# Side chains at the interface between a nanobody and a RelE/StbE toxin

The target is a type II toxin-antitoxin system mRNA interferase toxin of the RelE/StbE family, from Bacteria candidate phyla.

Target sequence: MMNIRFHKNFEKQYKKLKKREQKKVQERLELFLKNPFNSQLNNHSLKGRYTDYRSINITGDLRAIYKFISEEECIFVVVDSHSNLYS

Starting nanobody (VHH), numbered sequentially along the chain: AVQLQASGGGFVQPGGSLRLSCAASGFTFSSYSMGWFRQAPGKEREFVSAIERSGGTTYYADSVKGRFTISRDNSKNTVYLQMNSLRAEDTATYYCAAGLGIFSPSNPIVFHWGQGTQVTVSS

The two are predicted to dock like this:
């Protein structure tokens, strides 16, 4: 059973999201808890400055960035637009 | 619509007991960690207790350890707080809360808040 932690940065960014976006985060994290590799999440490893991190899609533009701490525990560190993450 | 309906509050003398209930709807209850927070007049809302979605791990504020017990029944979409050995300083509005990660004072995202239920402990 997967356990989630949230970094303070994720909390701050989440609080700034519009309510519709916050609801989408909730829905995607529910999917993640059922199956982290559900194809709708587009869960994939990252490179460069985010080596050892993974991304899931929240909306067409929003991404959530996380890493595994163990096989059954992960920490979400960022939720932000694709352009802000890679600019 | 998401609802967290807290009940079971009331007036009780010091040393007494109350059991709070929070019935949930509008979301997948078994996917959520559940918790209780409280707020006394003129004070900030504070963490009281939490239980992870599995029901196997619980957390308590130091001020309530040994006196309060959190539990959940996923078949009834309900979380409970058994409050024993109540003291005047436990007087507050108690709020049910739901989140998708580990609840603790250092890492809480509350995704859903319930309405409060009043607990008054007085002679």
């Amino acid at each position: 059973m997967m356990n989630i932690r949230f970094h303070k940065n994720f909390e701050k960014q989440y609080k700034k999201l519009k309510k519709r976006e916050q609801k989408k985060v909730q829905e995607r994290l529910e999917l993640f808890l059922k199956n982290p590799f559900n194809s709708q999440l587009n869960n994939h490893s990252l490179k460069g400055r985010y080596t050892d991190y993974r991304s899931i899609n929240i909306t067409g533009d929003l991404r959530a960035i996380y890493k595994f701490i163990s096989e059954e525990e992960c920490i979400f560190v960022v939720v932000d637009s694709h352009s802000n993450l890679y600019s | 619509a998401v609802q967290l309906q807290a009940s079971g509050g009331g007036f009780v003398q010091p040393g007494g007991s109350l059991r709070l209930s929070c019935a949930a709807s509008g979301f997948t209850f078994s996917s959520y960690s559940m918790g209780w927070f409280r707020q006394a007049p003129g004070k900030e809302r504070e963490f009281v207790s939490a239980i992870e979605r599995s029901g196997g791990t619980t957390y308590y504020a130091d001020s309530v350890k040994g006196r309060f017990t959190i539990s959940r029944d996923n078949s009834k979409n309900t979380v409970y707080l058994q409050m024993n050995s109540l003291r005047a300083e436990d007087t507050a509005t108690y709020y049910c809360a739901a989140g998708l990660g580990i609840f603790s004072p250092s890492n809480p995202i509350v995704f859903h808040w319930g309405q409060g239920t009043q607990v008054t402990v007085s002679s």

All structures and binding outcomes here are predictions, with no experiments behind them.

## CDR1 beside the target's Leu33 and Lys34

S31T, applied to the starting nanobody, yields a binder predicted to be about equivalent to it. The binder's Ser31 only grazes the target's Leu33. Threonine adds a methyl group and rests against the target's Lys34, which the binder's Thr28 now also reaches. Meanwhile, the binder's Asn107 loses its hydrogen bond to the backbone of the target's Phe6. The gains and the loss may cancel, and Ser31 stays.

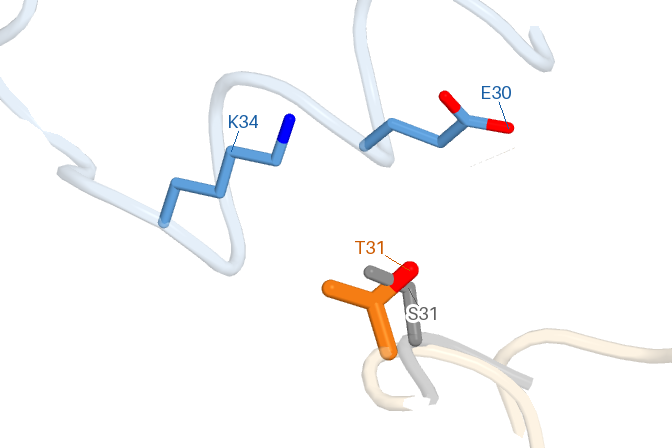
S31T near the target's Glu30 and Lys34, with the old side chain in gray, the new one in orange and target residues in blue. These views use one predicted model apiece and draw its polar contacts as dashes; the text follows the consensus of the predictions, so the two can differ.

## CDR3 across the target's helices and strand

The I109H variant's predicted affinity stays roughly level with that of the start. The binder's Ile109 lies against the target's Phe6, Phe10, Glu11 and Tyr14, a largely aromatic patch. The more polar histidine keeps only Phe6 and Glu11, and the hydrogen bond from the binder's Asn107 again disappears. The contacts do not explain why these losses cost so little. Ile109 is retained.

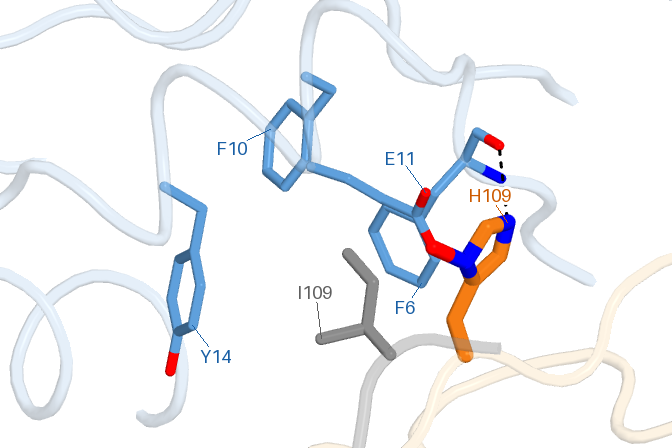
I109H with the target's Phe6, Phe10, Glu11 and Tyr14.

The P108Y variant, also built from the start, is predicted to be the stronger binder. Both proline and tyrosine merely brush the target's Glu11, but the binder's Ser106 gains a backbone hydrogen bond to the target's Lys8. Proline restricts backbone geometry, so replacing it may let the loop settle more favorably. This variant becomes the best design so far.

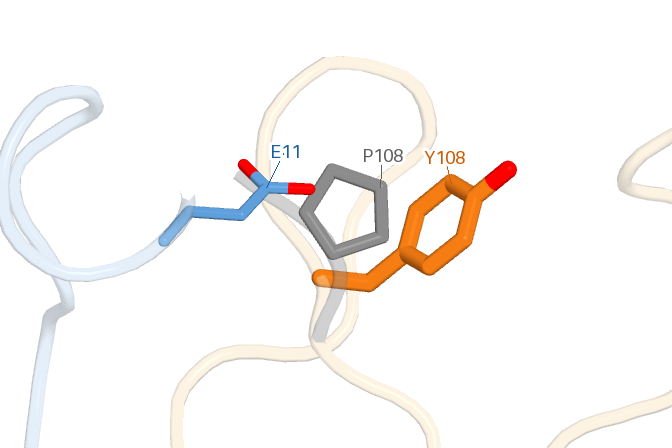
P108Y beside the target's Glu11.

One would expect the F111E variant to bind far more weakly than the best design so far. The binder's Phe111 nestles against the target's Phe6, Gln26 and Leu29, whereas with glutamate no reliable binding arrangement emerges. Burying a negative charge against this largely nonpolar surface probably costs too much, since the carboxylate must shed its water. Phe111 stays.

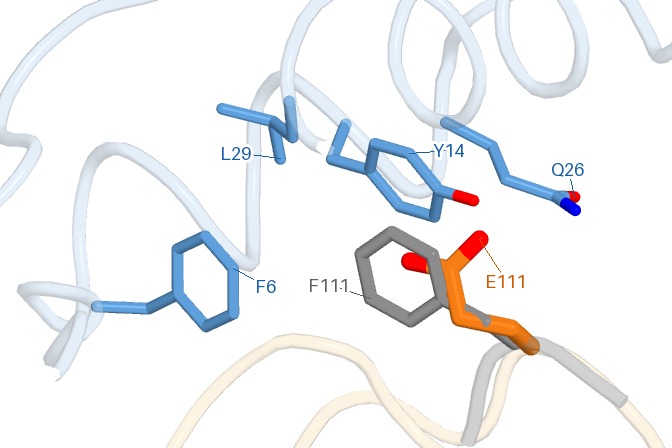
F111E among the target's Phe6, Tyr14, Gln26 and Leu29.

F111A yields a looser binder in the prediction. Of the phenylalanine's three target partners, alanine keeps only Gln26. Its methyl group is nonpolar but apparently too short to reach Phe6 and Leu29, which suggests that size matters here as well as chemistry. The replacement is dropped.

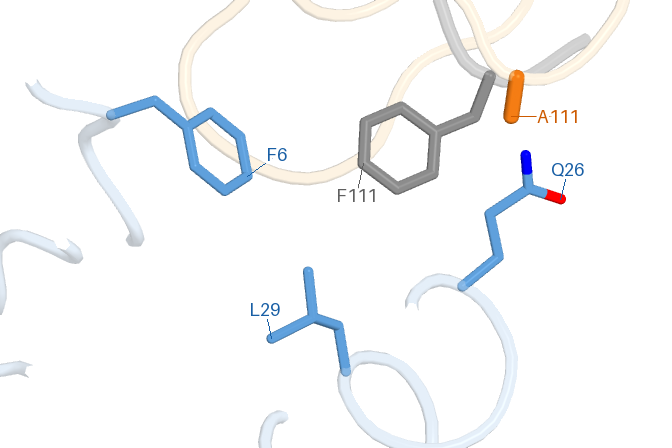
F111A with the target's Phe6, Gln26 and Leu29.

The G101V variant's computed affinity sinks far below that of the best design so far. The binder's Gly101 lightly touches the target's Ile4 and Phe6. Valine finds no lasting contact, and the nanobody shifts. The binder's Ile102 loses its backbone pairing with the target's Ile4, and its Leu100 leaves the target's Gln26 and Glu30. New packing by the binder's Ile102, Ile109 and Phe111 does not compensate. Valine branches right next to the backbone, a shape that may fit poorly beside the target's strand, and it is not kept.

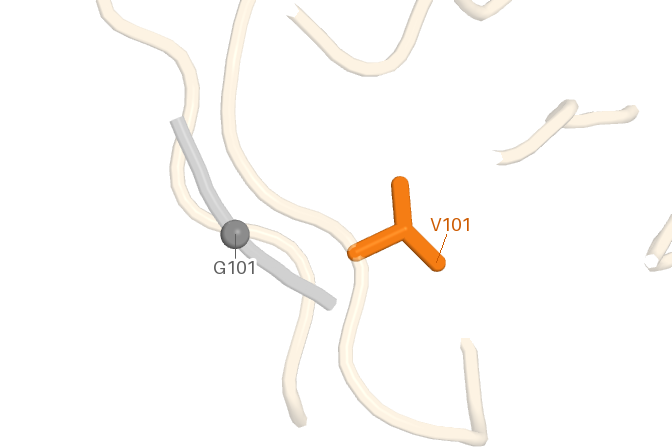
G101V, with the old binder laid onto the new pose and no target residue near enough to draw.

The L100K variant is modelled as much the weaker binder. The binder's Leu100 lies along a target helix, touching Gln26, Leu29, Glu30 and Leu33. With lysine, the nanobody cannot be placed with confidence. Although lysine could in principle pair with Glu30, its charge probably suits the two target leucines poorly. Leu100 remains.

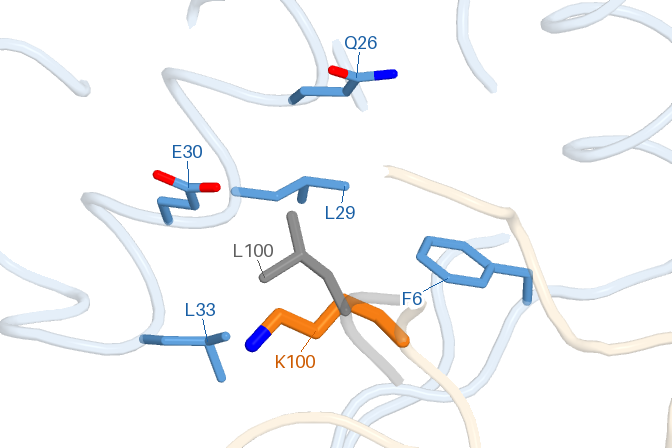
L100K with the target's Phe6, Gln26, Leu29, Glu30 and Leu33.

One would expect the H112K variant to bind far less tightly than the best design so far. The binder's His112 makes only glancing contact with the target's Gln26, yet lysine leaves the complex without a dependable structure. So light a contact does not account for so large a loss, though the ring might help shape the loop. His112 is kept.

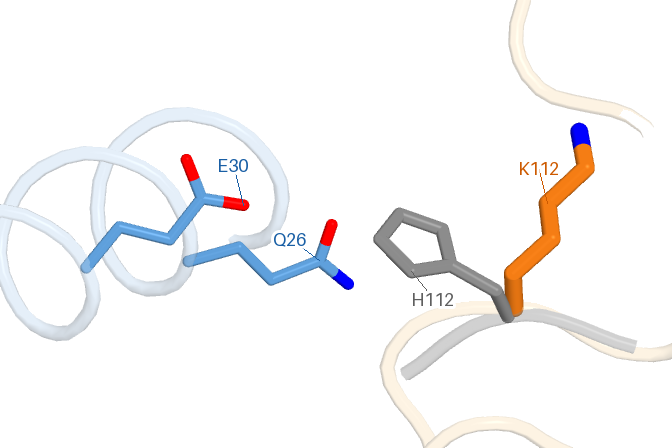
H112K near the target's Gln26 and Glu30.

F111Y yields a far looser predicted binder. Tyrosine adds just a hydroxyl to the ring that sits against the target's Phe6, Gln26 and Leu29, but no convincing bound position remains. The site may lack either room or a hydrogen-bond partner for that group. Even a conservative replacement can be costly, and phenylalanine stays.

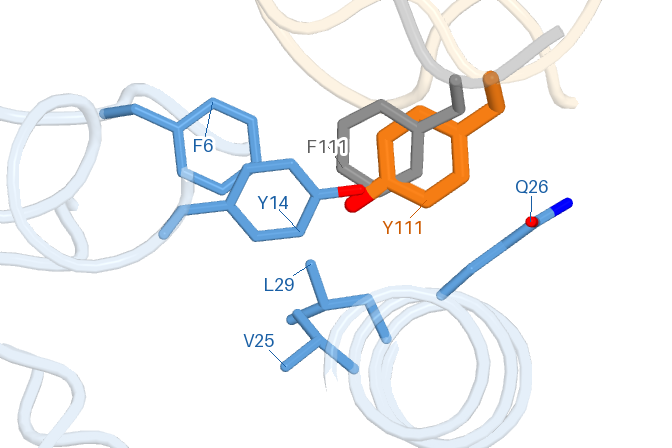
F111Y among the target's Phe6, Tyr14, Val25, Gln26 and Leu29.

## CDR1 and CDR2 near the target's N-terminus

The S31G variant's predicted affinity rises above that of the best design so far. Serine grazes the target's Leu33, and glycine only skims Leu33 and Met1, so the main differences lie elsewhere. The binder's Thr28 now meets the target's Met1 and hydrogen-bonds to Glu30 through both backbone and side chain. In exchange, the binder's Tyr32 and Leu100 lose their packing against Glu30, and Leu100 also leaves Gln26. Glycine's flexibility may permit this rearrangement. S31G is carried forward with P108Y.

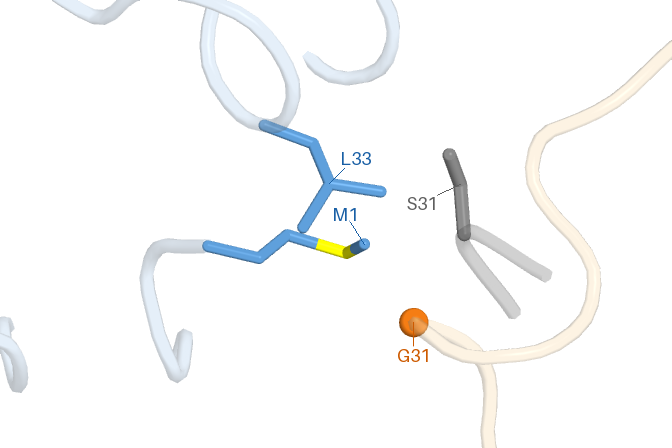
S31G beside the target's Met1 and Leu33.

The G31L variant, built from S31G/P108Y, is predicted to be neither clearly stronger nor weaker. Where glycine hardly reaches the target, leucine leans on its Glu30 and Lys34. The binder's Thr28 loses its new contacts, but its Tyr32 and Leu100 return to the target's Glu30, and its Ile102 pairs with the backbone of the target's Ile4. These seem to be two arrangements of similar worth, so position 31 need not be small. Gly31 stays.

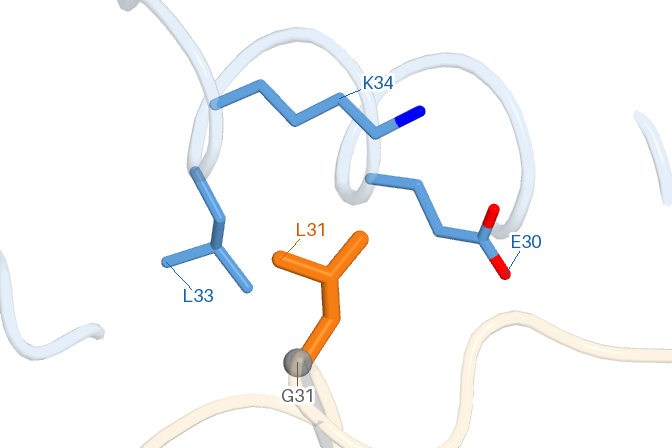
G31L with the target's Glu30, Leu33 and Lys34, the old binder laid onto the new pose.

One would expect the E52S variant to bind more weakly than the best design so far. Neither glutamate nor serine at this CDR2 position keeps a steady hold on the target. The gains and losses elsewhere match those seen with G31L, so they alone do not explain the decline, although here no Leu31 adds packing. Glu52 may support the binder's loops indirectly, and it is retained.

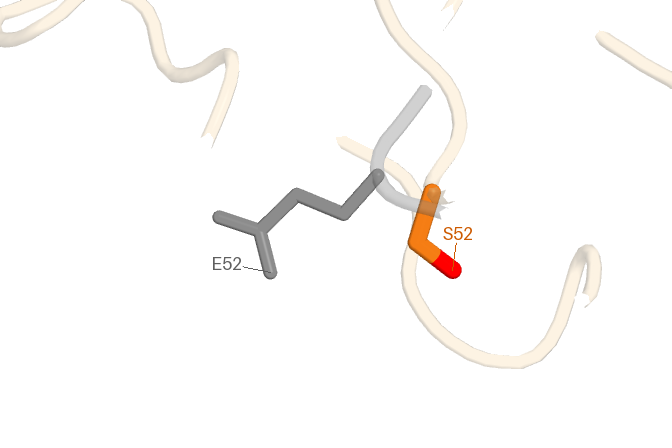
E52S, with no target residue close enough to be shown.

## CDR3 and CDR1 from the target's Ile4 to Leu33

G101Y, applied to S31G/P108Y, yields a binder predicted to be far tighter. In the parent design, Gly101 forms a backbone-to-backbone hydrogen bond with the target's Ile4. Tyrosine instead packs against the target's Ile4 and Phe6, and the nanobody shifts. The binder's Phe103 gains contact with Phe6 and its Tyr32 with the target's Met1 and Glu30, while its Thr28 lets go of those last two residues.

Valine was tried here in a slightly different background, but the contrast suggests that shape matters more than bulk. Tyrosine branches farther from the backbone and can extend a flat ring over the hydrophobic strand residues. S31G/G101Y/P108Y becomes the best design so far.

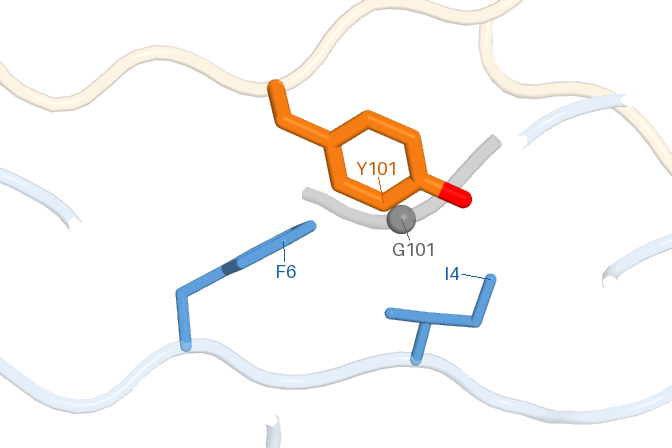
G101Y with the target's Ile4 and Phe6, the old binder laid onto the new pose.

The N107D variant's modelled affinity falls far below that of this design. The binder's Asn107 now hydrogen-bonds to the backbone of the target's Glu11 and rests against Lys15. Aspartate forms a salt bridge with Lys15, but it also brings a negative charge close to Glu11 and lacks asparagine's hydrogen-bond donor. Repulsion and the missing donor probably outweigh the new ion pair. Asn107 stays.

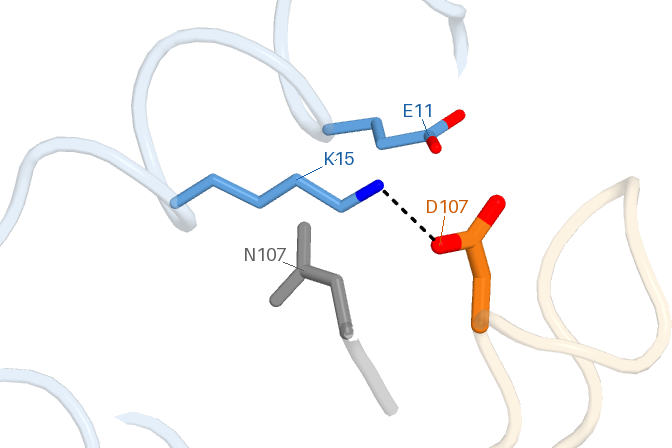
N107D with the target's Glu11 and Lys15, the old binder laid onto the new pose.

The Y32R variant is predicted to be the weaker binder by a wide margin. The binder's Tyr32 fits against the target's Met1, Glu30 and Leu33 and hydrogen-bonds to Glu30. With arginine, no trustworthy model of the complex results. Arginine could complement the glutamate's charge, but it presumably cannot reproduce the ring's fit against the nonpolar neighbors. Tyr32 is kept.

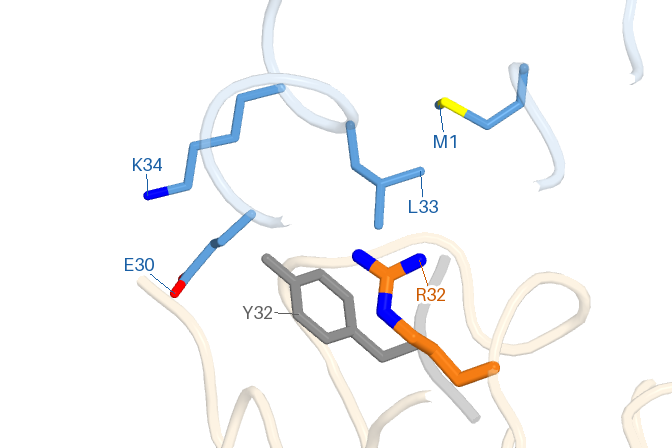
Y32R near the target's Met1, Glu30, Leu33 and Lys34.

One would expect the F111T variant to bind much more weakly than the best design so far. In the shifted complex, the binder's Phe111 contacts the target's Gln26, Leu29 and Glu30, while threonine leaves the nanobody's placement uncertain. As with glutamate and tyrosine, the setback is larger than with alanine, which suggests that a polar group here is more harmful than lost bulk alone. Phe111 remains.

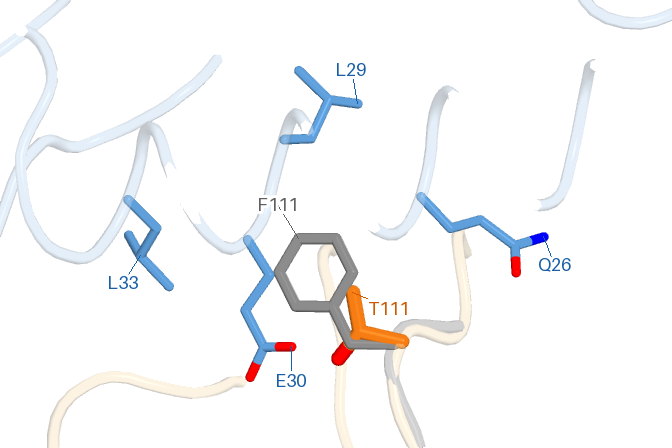
F111T with the target's Gln26, Leu29, Glu30 and Leu33, the variant laid onto the earlier design's pose.

## The whole interface

The best design of the series is S31G/G101Y/P108Y. It is predicted to bind far better than the start, and its interface is modelled with confidence.

Final sequence: AVQLQASGGGFVQPGGSLRLSCAASGFTFSGYSMGWFRQAPGKEREFVSAIERSGGTTYYADSVKGRFTISRDNSKNTVYLQMNSLRAEDTATYYCAAGLYIFSPSNYIVFHWGQGTQVTVSS

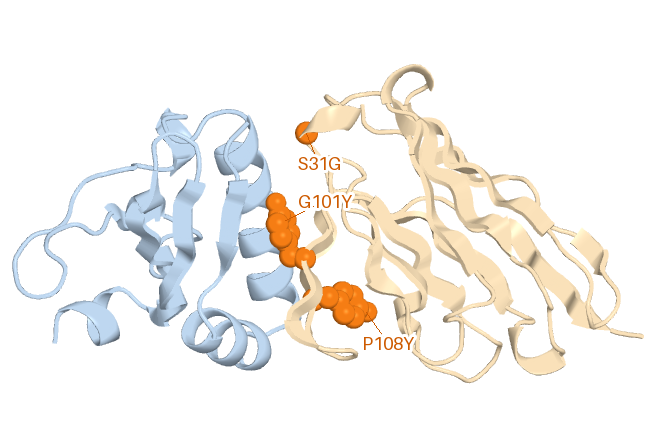
The final complex, with the target in pale blue, the binder in pale orange and the side chains that differ from the start as orange spheres.

The predictions favor a binder that covers this target's nonpolar surface with aromatic and hydrophobic side chains. In CDR3, Tyr101 covers the target's Ile4 and Phe6, Phe103 and Ile109 share its Phe6 and Tyr14, and Phe111 lies on the helix around its Leu29. In CDR1, Tyr32 combines packing against the target's Met1 and Leu33 with a hydrogen bond to Glu30.

Around these, the predictions favor well-placed hydrogen bonds: from the binder's His112 to the target's Glu30, and from a neutral Asn107 to the backbone of the target's Glu11. The binder's Arg53, which was never varied, bonds to the backbone of the target's Met1 and Met2. Among binder positions with little direct contact, tyrosine is preferred to proline at 108 and glutamate to serine at 52. Glycine and leucine serve about equally at 31, and histidine is tolerated at 109 in the starting design.

The binder replacements to avoid, by these predictions, are anything smaller or more polar than phenylalanine at 111, valine at 101, arginine at 32, lysine at 100 or 112, and aspartate at 107. An opposite charge nearby on the target is not enough reason to introduce a charged side chain.